# Side-chain replacements in a nanobody against a Bacillales Aha1-like protein

The target was a Bacillales protein containing an activator of Hsp90 ATPase homologue 1/2-like C-terminal domain.

Target sequence: MPITPEQAWAFLTSSEGAKLWLGHVANLTFSEGETFTSSDGISGQFRVVKPFRQFRLKWSMKDWEKPSTLQIRLLSDKPDQTTISFHQENLDHENTREQMKLHWEEVLNEIKQKFSMMERG

Starting nanobody: AVQLQASGGGFVQPGGSLRLSCAASGFIFIFFHMGWFRQAPGKEREFVSYISRHGDTTYYEDSVKGRFTISRDNSKNTVYLQMNSLRAEDTATYYCAARISPKNYRKPSEKDYWGQGTQVTVSS

Backbone model:
């Protein structure tokens, strides 16, 4: 994406951006150790928060027997260009793994579309 | 097994109201954008309304704007269509649909999950 890691981080932690990967969550601070529950049925706990670089968190849906681990990395090989990587572990069921893959692909498309719209102008 | 069960249709006089429900199972509901389409006999299935997966973006076909309201309740895995000021031309079978991508949301797609539909009849 044609954005800096700082711009990507600012969006991911904004109310608009956080909704895409966490759902509707009030008063989120993105602090290590912080737990959250969205009205959408997503819950979790931040384990690692490295500004402009990385999140690692427990991430779960209602009715899951145990949480997954979600990692988001901001990777910058060139000035003003950042890759946003979603990686998720501890998904026990193949159908769940497939749905999560499609979901994170759509979340990335939503983020990409947001910044493509900002370039018009 | 994916299921989209639409209900709430019926017979109503012009100017009346109906509320359609579509209960979803067999997939992770909060990942899917939801839509309503309708089909009258002898016509192609047409777009009615759409709501984003997080519920904050909605679109409507022009002839239903201001009369129909789409909503969703992610805790109940259900999408709704409140239909007010019904007209004879609203008579159709109404289908709910679920899709992962918002692209071309006004067009039916083979990749969508579809419900069986519920009949709405508006007649004096």
């Amino acid at each position: 994406m044609p954005i800096t890691p700082e711009q990507a981080w600012a969006f991911l932690t904004s109310s608009e951006g956080a909704k895409l990967w966490l759902g509707h969550v009030a008063n989120l601070t993105f602090s290590e150790g912080e737990t959250f529950t969205s009205s959408d049925g997503i819950s979790g706990q931040f384990r690692v928060v490295k500004p402009f670089r990385q999140f690692r968190l427990k991430w779960s849906m209602k009715d899951w027997e145990k949480p997954s681990t979600l990692q988001i990395r901001l990777l910058s090989d060139k000035p003003d260009q950042t890759t946003i990587s979603f990686h998720q572990e501890n998904l026990d069921h193949e159908n769940t793994r497939e749905q999560m893959k499609l979901h994170w692909e759509e979340v990335l498309n939503e983020i990409k579309q947001k910044f493509s719209m900002m370039e018009r102008g | 097994a994916v299921q989209l069960q639409a209900s709430g249709g019926g017979f109503v006089q012009p100017g009346g109201s109906l509320r359609l429900s579509c209960a979803a199972s067999g997939f992770i509901f909060i990942f899917f954008h939801m839509g309503w389409f309708r089909q009258a006999p002898g016509k192609e299935r047409e777009f009615v309304s759409y709501i984003s997966r997080h519920g904050d973006t909605t679109y409507y076909e022009d002839s239903v704007k201001g009369r129909f309201t789409i909503s969703r309740d992610n805790s109940k895995n259900t999408v709704y269509l409140q239909m007010n000021s019904l007209r004879a031309e609203d008579t159709a079978t109404y289908y709910c649909a679920a899709r992962i991508s918002p692209k071309n949301y006004r067009k039916p797609s083979e990749k969508d999950y579809w419900g069986q539909g519920t009949q709405v009849t508006v007649s004096s």

The site comprised the target helix running through Q99, H103 and E110, flanked by K19 and L20 in another helix, M61 on a strand, and loop residues H24 and D40. Numbering is sequential along each chain, not by an antibody scheme.

All structures and binding outcomes here were predicted, and none was tested by experiment. Each mutant was compared with the parent sequence, meaning the best design up to that point.

## I28T

Binder I28, in CDR1, lay against target Q99 and hydrogen-bonded to it through the backbone. With I28T installed, the nanobody was predicted to be an inferior binder, and isoleucine stayed. Threonine also hydrogen-bonded to Q99 but lost the packing, suggesting that nonpolar bulk mattered here.

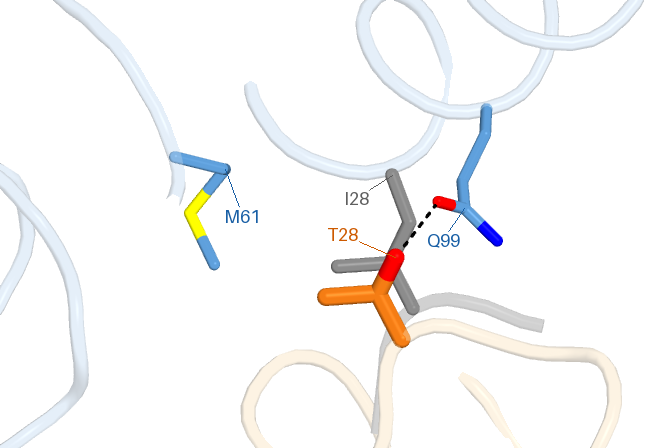
I28T near target M61 and Q99, with the old side chain gray, the new one orange and target residues blue. Only one of the repeated predictions is pictured each time, with dashes for its possible hydrogen bonds; the text goes by what most predictions agree on, which may be fewer bonds.

## F31I

Binder F31, also in CDR1, contacted target W59, M100 and H103. The F31I change seemed to help predicted binding and was kept. Isoleucine sat against target Q99 and H103, while binder I28 shifted its packing to target M61 and M100, and binder F32 reached Q99. The smaller hydrophobe probably let the loop settle better.

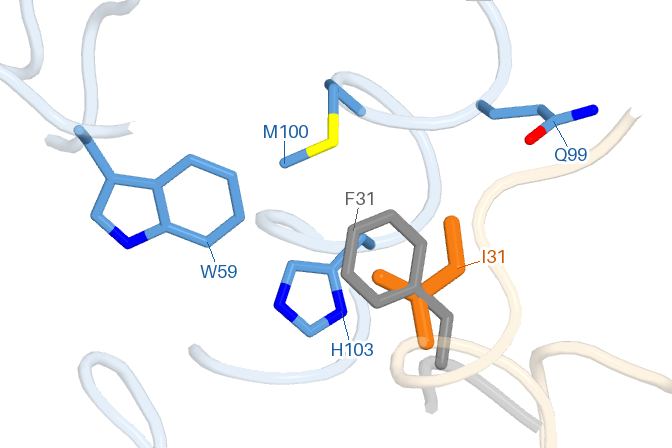
F31I with target W59, Q99, M100 and H103.

## I30H

In CDR1, I30 rested on target D40, I42 and M61. I30H was likely a setback in the model and was dropped. Histidine touched the same residues, so the contacts did not explain the loss.

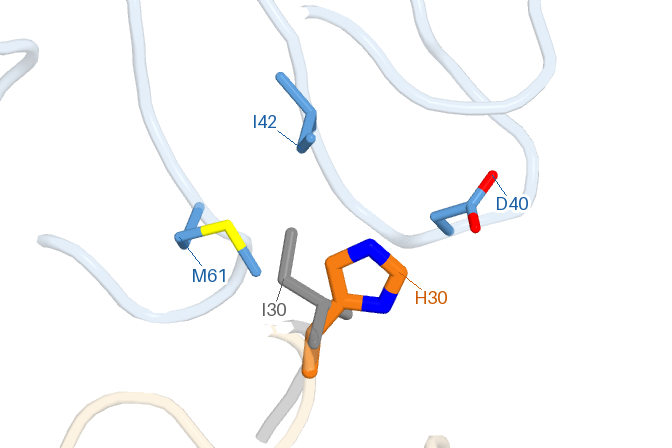
I30H beside target D40, I42 and M61.

## S101L

Binder S101, in CDR3, only grazed target E106. S101L amounted to a predicted upgrade to binding and joined the parent sequence. Leucine lay across target L102, E105 and E106, plausibly covering the nonpolar stems of the glutamates. Binder H33 gained a hydrogen bond to E106 and binder I100 met target Q99 and H103, although I28 lost its hold on target Q99 and M100.

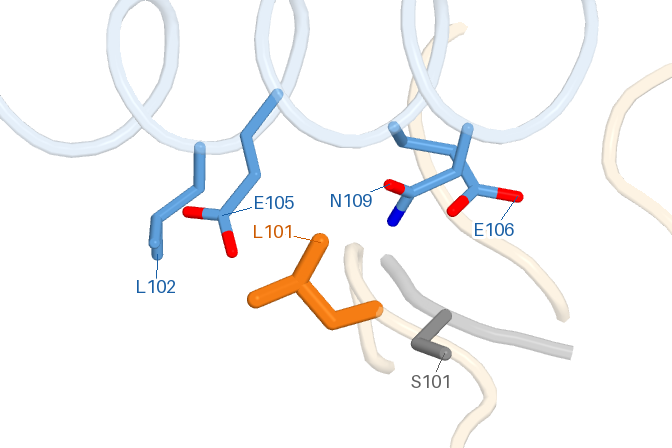
S101L with target L102, E105, E106 and N109.

## I28T with I31 and L101 present

Binder I28 now leaned on target M61 and W64. On this prediction, I28T made binding weaker, and it was discarded. Threonine kept M61 but lost W64, again suggesting too little nonpolar reach.

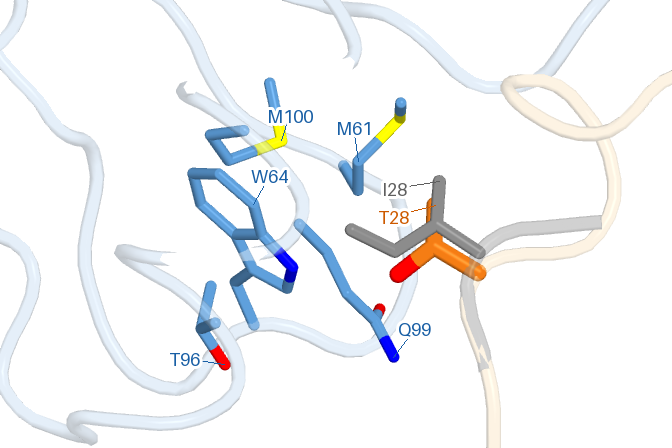
I28T among target M61, W64, T96, Q99 and M100.

## I28F

The same isoleucine, against target M61 and W64, was next replaced by phenylalanine. So edited, the binder was expected to bind about as strongly, and I28 remained. The ring kept both contacts and added target T96, but extra bulk alone apparently bought little.

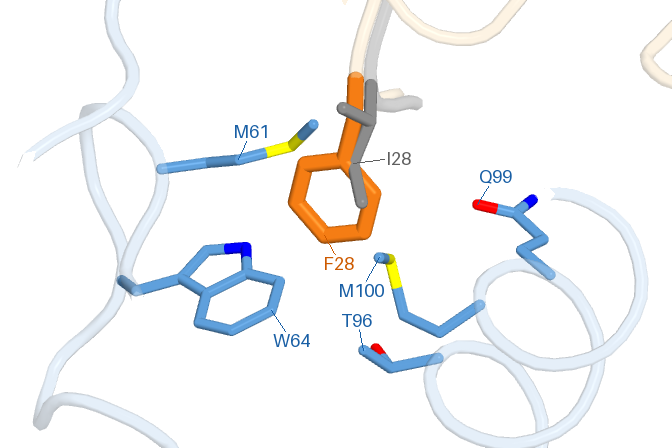
I28F among target M61, W64, T96, Q99 and M100.

## I31N+L101R

Binder I31 touched target Q99 and H103, while binder L101 covered target L102, E105 and E106. With I31N+L101R installed, the mutant was modelled as a far inferior binder, and neither replacement was kept. Asparagine hydrogen-bonded to H103 and the Q99 backbone. Arginine formed a salt bridge with E106 and touched target N109, but left L102 and E105. Polar bonds apparently could not repay the lost hydrophobic packing, though the blame could not be apportioned.

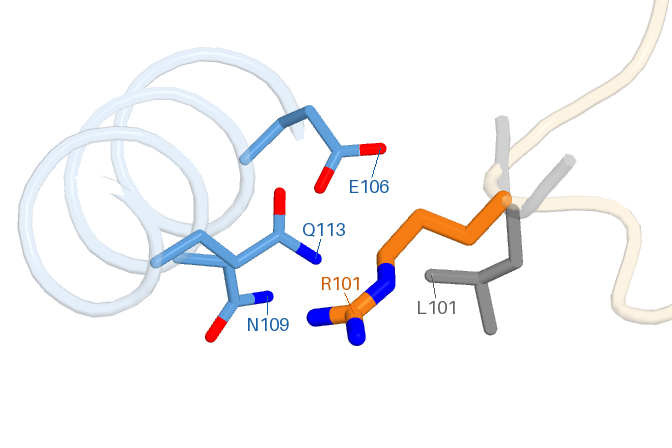
L101R with target E106, N109 and Q113, the old binder superimposed on the new pose.

## R53F+Y113S

In CDR2, R53 hydrogen-bonded to the backbone of target L20 and paired with target E110; in CDR3, Y113 skimmed target N95 and Q99. The R53F+Y113S change seemed to do little to predicted binding and was not adopted. Phenylalanine contacted target L20, H103, E106 and V107, serine had no stable partner, and binder H54 hydrogen-bonded to E110. These gains may have offset the lost arginine bonds.

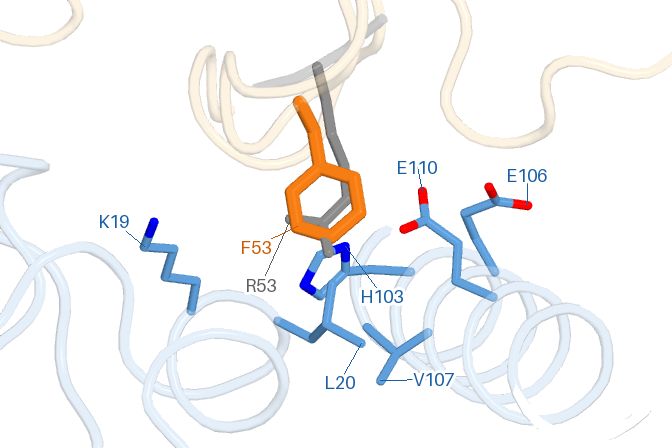
R53F with target K19, L20, H103, E106, V107 and E110.

## I31G

This replacement removed the binder side chain lying against target Q99 and H103. I31G was likely a major setback, by the prediction, and was rejected. The mutant could not be placed reliably on the target, perhaps because glycine both removed an anchor and loosened CDR1.

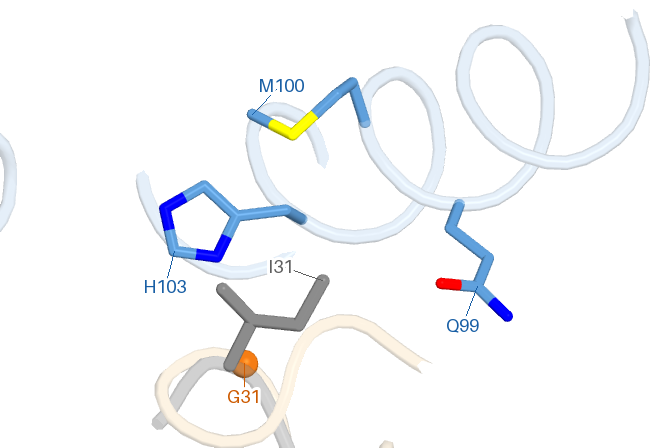
I31G with target Q99, M100 and H103.

## F27T

Binder F27, in CDR1, made only glancing contact with target Q99. F27T read as a neutral edit for computed binding, and the parent sequence stood. Threonine was just as peripheral, which probably explained the tolerance, even though binder F32 slipped off Q99.

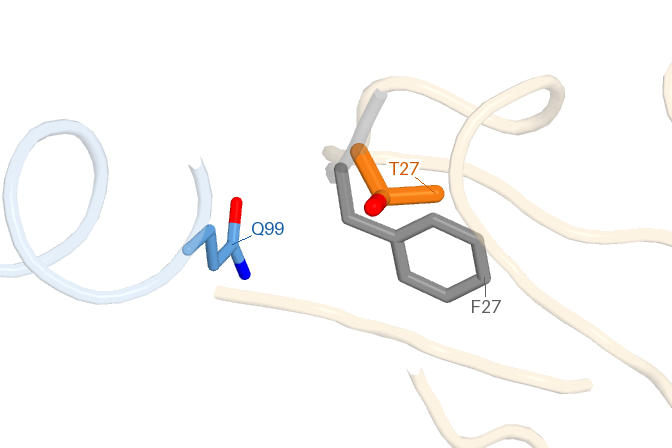
F27T near target Q99.

## F32S

In CDR1, F32 rested against target Q99. On this prediction, F32S left binding about the same, so phenylalanine stayed. Serine made no lasting contact, but binder I28 regained its packing and backbone hydrogen bond with Q99, possibly compensating.

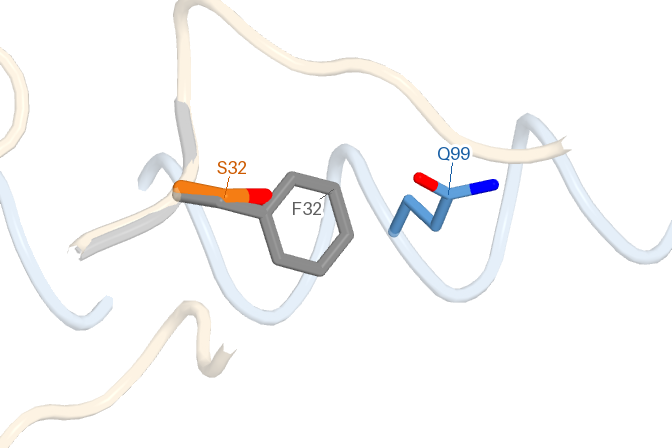
F32S near target Q99.

## I31D

Aspartate replaced binder I31, which sat on target Q99 and H103. Edited this way, the nanobody was expected to bind far less strongly, and isoleucine was retained. No convincing bound arrangement emerged. Burying a charge where a hydrophobe had fitted was probably too costly.

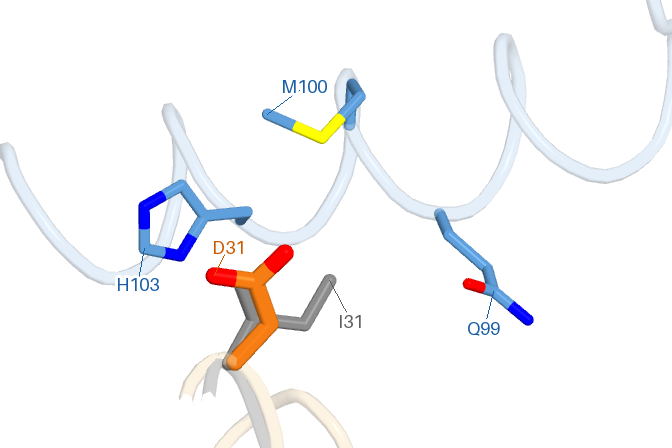
I31D with target Q99, M100 and H103, the mutant superimposed on the earlier design's pose.

## L101Y

Binder L101 spanned target L102, E105 and E106. With L101Y installed, the design was predicted to be a poorer binder and was set aside. Tyrosine traded L102 for target N109, while binder I100 lost target H103 and binder P102 lost E106. The ring may have been too large for CDR3 to lie snugly.

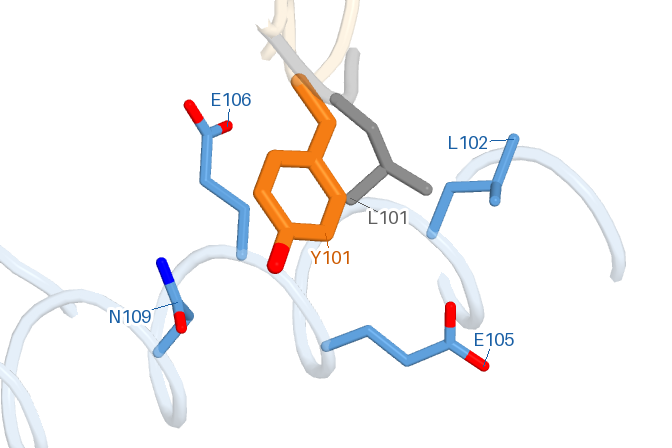
L101Y beside target L102, E105, E106 and N109.

## L101N

Asparagine then replaced the same leucine over target L102, E105 and E106. The L101N change seemed to hurt modelled binding, so leucine stayed. Asparagine merely brushed target E106 and N109, and the contacts that binder H33 and I100 had gained with leucine disappeared. Like serine, it seemed too polar to seat the loop.

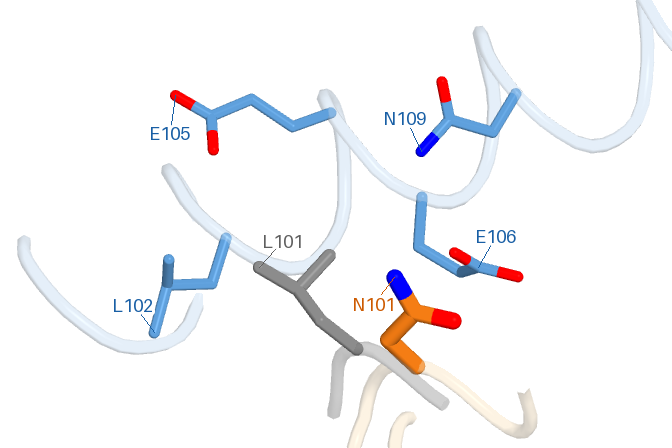
L101N beside target L102, E105, E106 and N109.

## Y113N

Binder Y113 scarcely reached target N95 and Q99. Y113N was likely a wash for predicted binding and was not carried forward. Asparagine, like serine earlier, found no consistent partner, suggesting that this position contributed little.

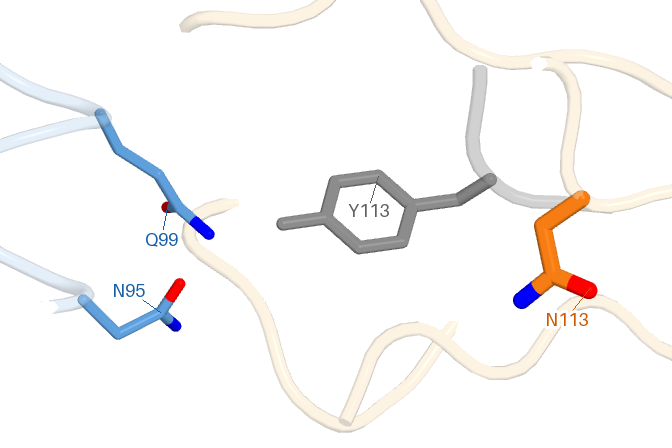
Y113N near target N95 and Q99.

## H54F

In CDR2, H54 lay against target K19 and L20. H54F counted as an upgrade to computed binding and entered the parent sequence. Phenylalanine kept K19 and exchanged L20 for target G23 and H24, while binder I30 lost target I42. The less polar ring probably suited the lysine's aliphatic stem and the adjoining loop.

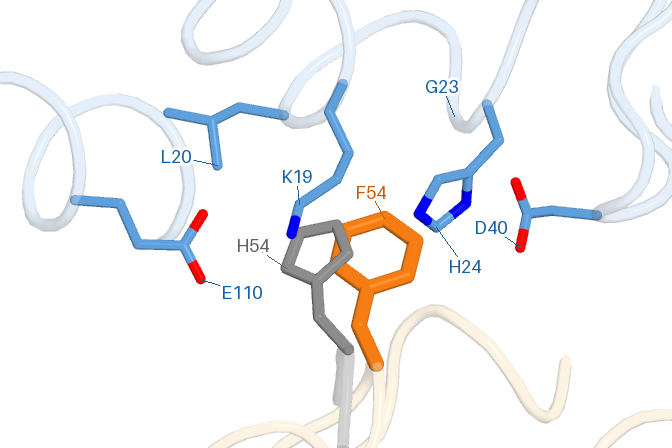
H54F with target K19, L20, G23, H24, D40 and E110.

## I28Y+F32Y

Binder I28 contacted target M61 and W64, and binder F32 contacted target Q99. On this prediction, I28Y+F32Y made binding stronger, and both replacements were kept. Y28 nestled among target M61, W64, T96, Q99 and M100, with hydrogen bonds to W64 and T96 and a backbone bond to Q99. Y32 stayed on Q99 and added a hydrogen bond. Since I28F had been neutral, the hydroxyls were a plausible cause, but neither tyrosine was tested alone.

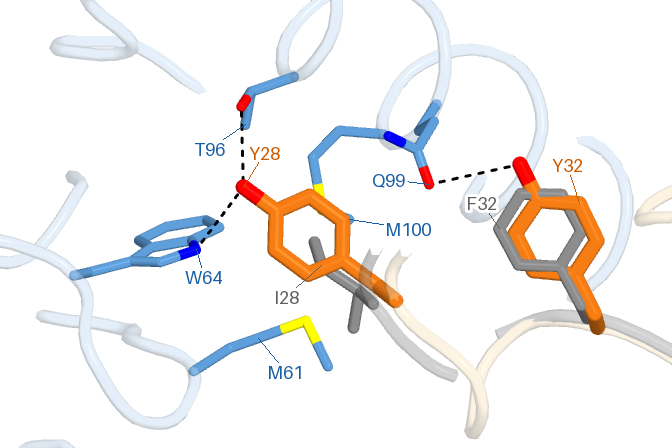
I28Y+F32Y with target M61, W64, T96, Q99 and M100.

## Y28I+L101R

Binder Y28 bridged target M61, W64, T96, Q99 and M100, and binder L101 covered target L102, E105 and E106. Edited by Y28I+L101R, the nanobody was expected to bind much less strongly, and the parent sequence was retained. Isoleucine held only Q99 and M100, arginine held only E106, with a salt bridge, and binder Y32 came away from Q99. Both loops probably suffered, though their shares could not be separated.

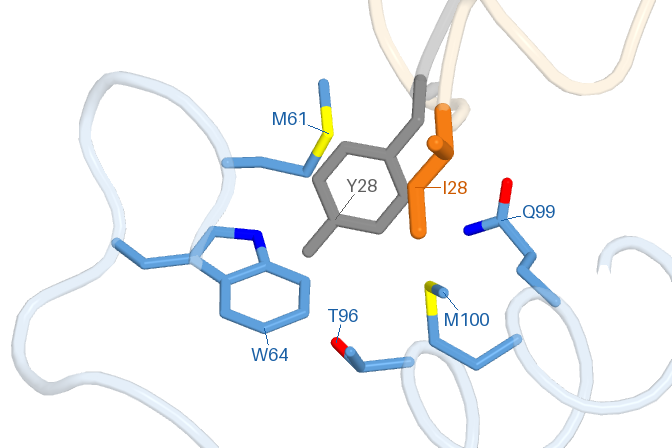
Y28I among target M61, W64, T96, Q99 and M100.

## The resulting design and what the target wants

The best design carried I28Y+F31I+F32Y+H54F+S101L. Its interface was confidently modelled, and its predicted binding was far better than the starting nanobody's.

Final sequence: AVQLQASGGGFVQPGGSLRLSCAASGFYFIIYHMGWFRQAPGKEREFVSYISRFGDTTYYEDSVKGRFTISRDNSKNTVYLQMNSLRAEDTATYYCAARILPKNYRKPSEKDYWGQGTQVTVSS

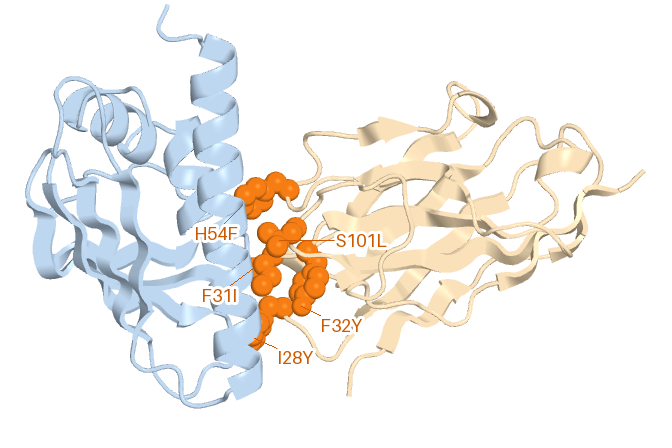
The whole final complex, with the target pale blue, the binder pale orange and side chains differing from the start as orange spheres.

The predictions favored medium-sized aliphatic side chains against the target's central helix: isoleucine at binder position 31, on target Q99, M100 and H103, and leucine at 101, on target L102, E105 and E106. Around these anchors they favored aromatics, with phenylalanine at 54 by target K19, G23 and H24, and tyrosines together at 28 and 32 combining packing with hydrogen bonds.

Binder H33, I100 and P102 supported the helix contact, while R53 and D56 formed salt bridges with target E110 and K19, respectively, although R53 appeared replaceable by phenylalanine in a double mutant. Binder positions 27 and 113 tolerated smaller polar residues.

The predictions argued against glycine or aspartate at 31, small polar residues or tyrosine at 101, threonine at 28 and histidine at 30. Both double mutants containing L101R also fared badly, suggesting that a salt bridge to this helix was a poor exchange for well-fitted nonpolar contact.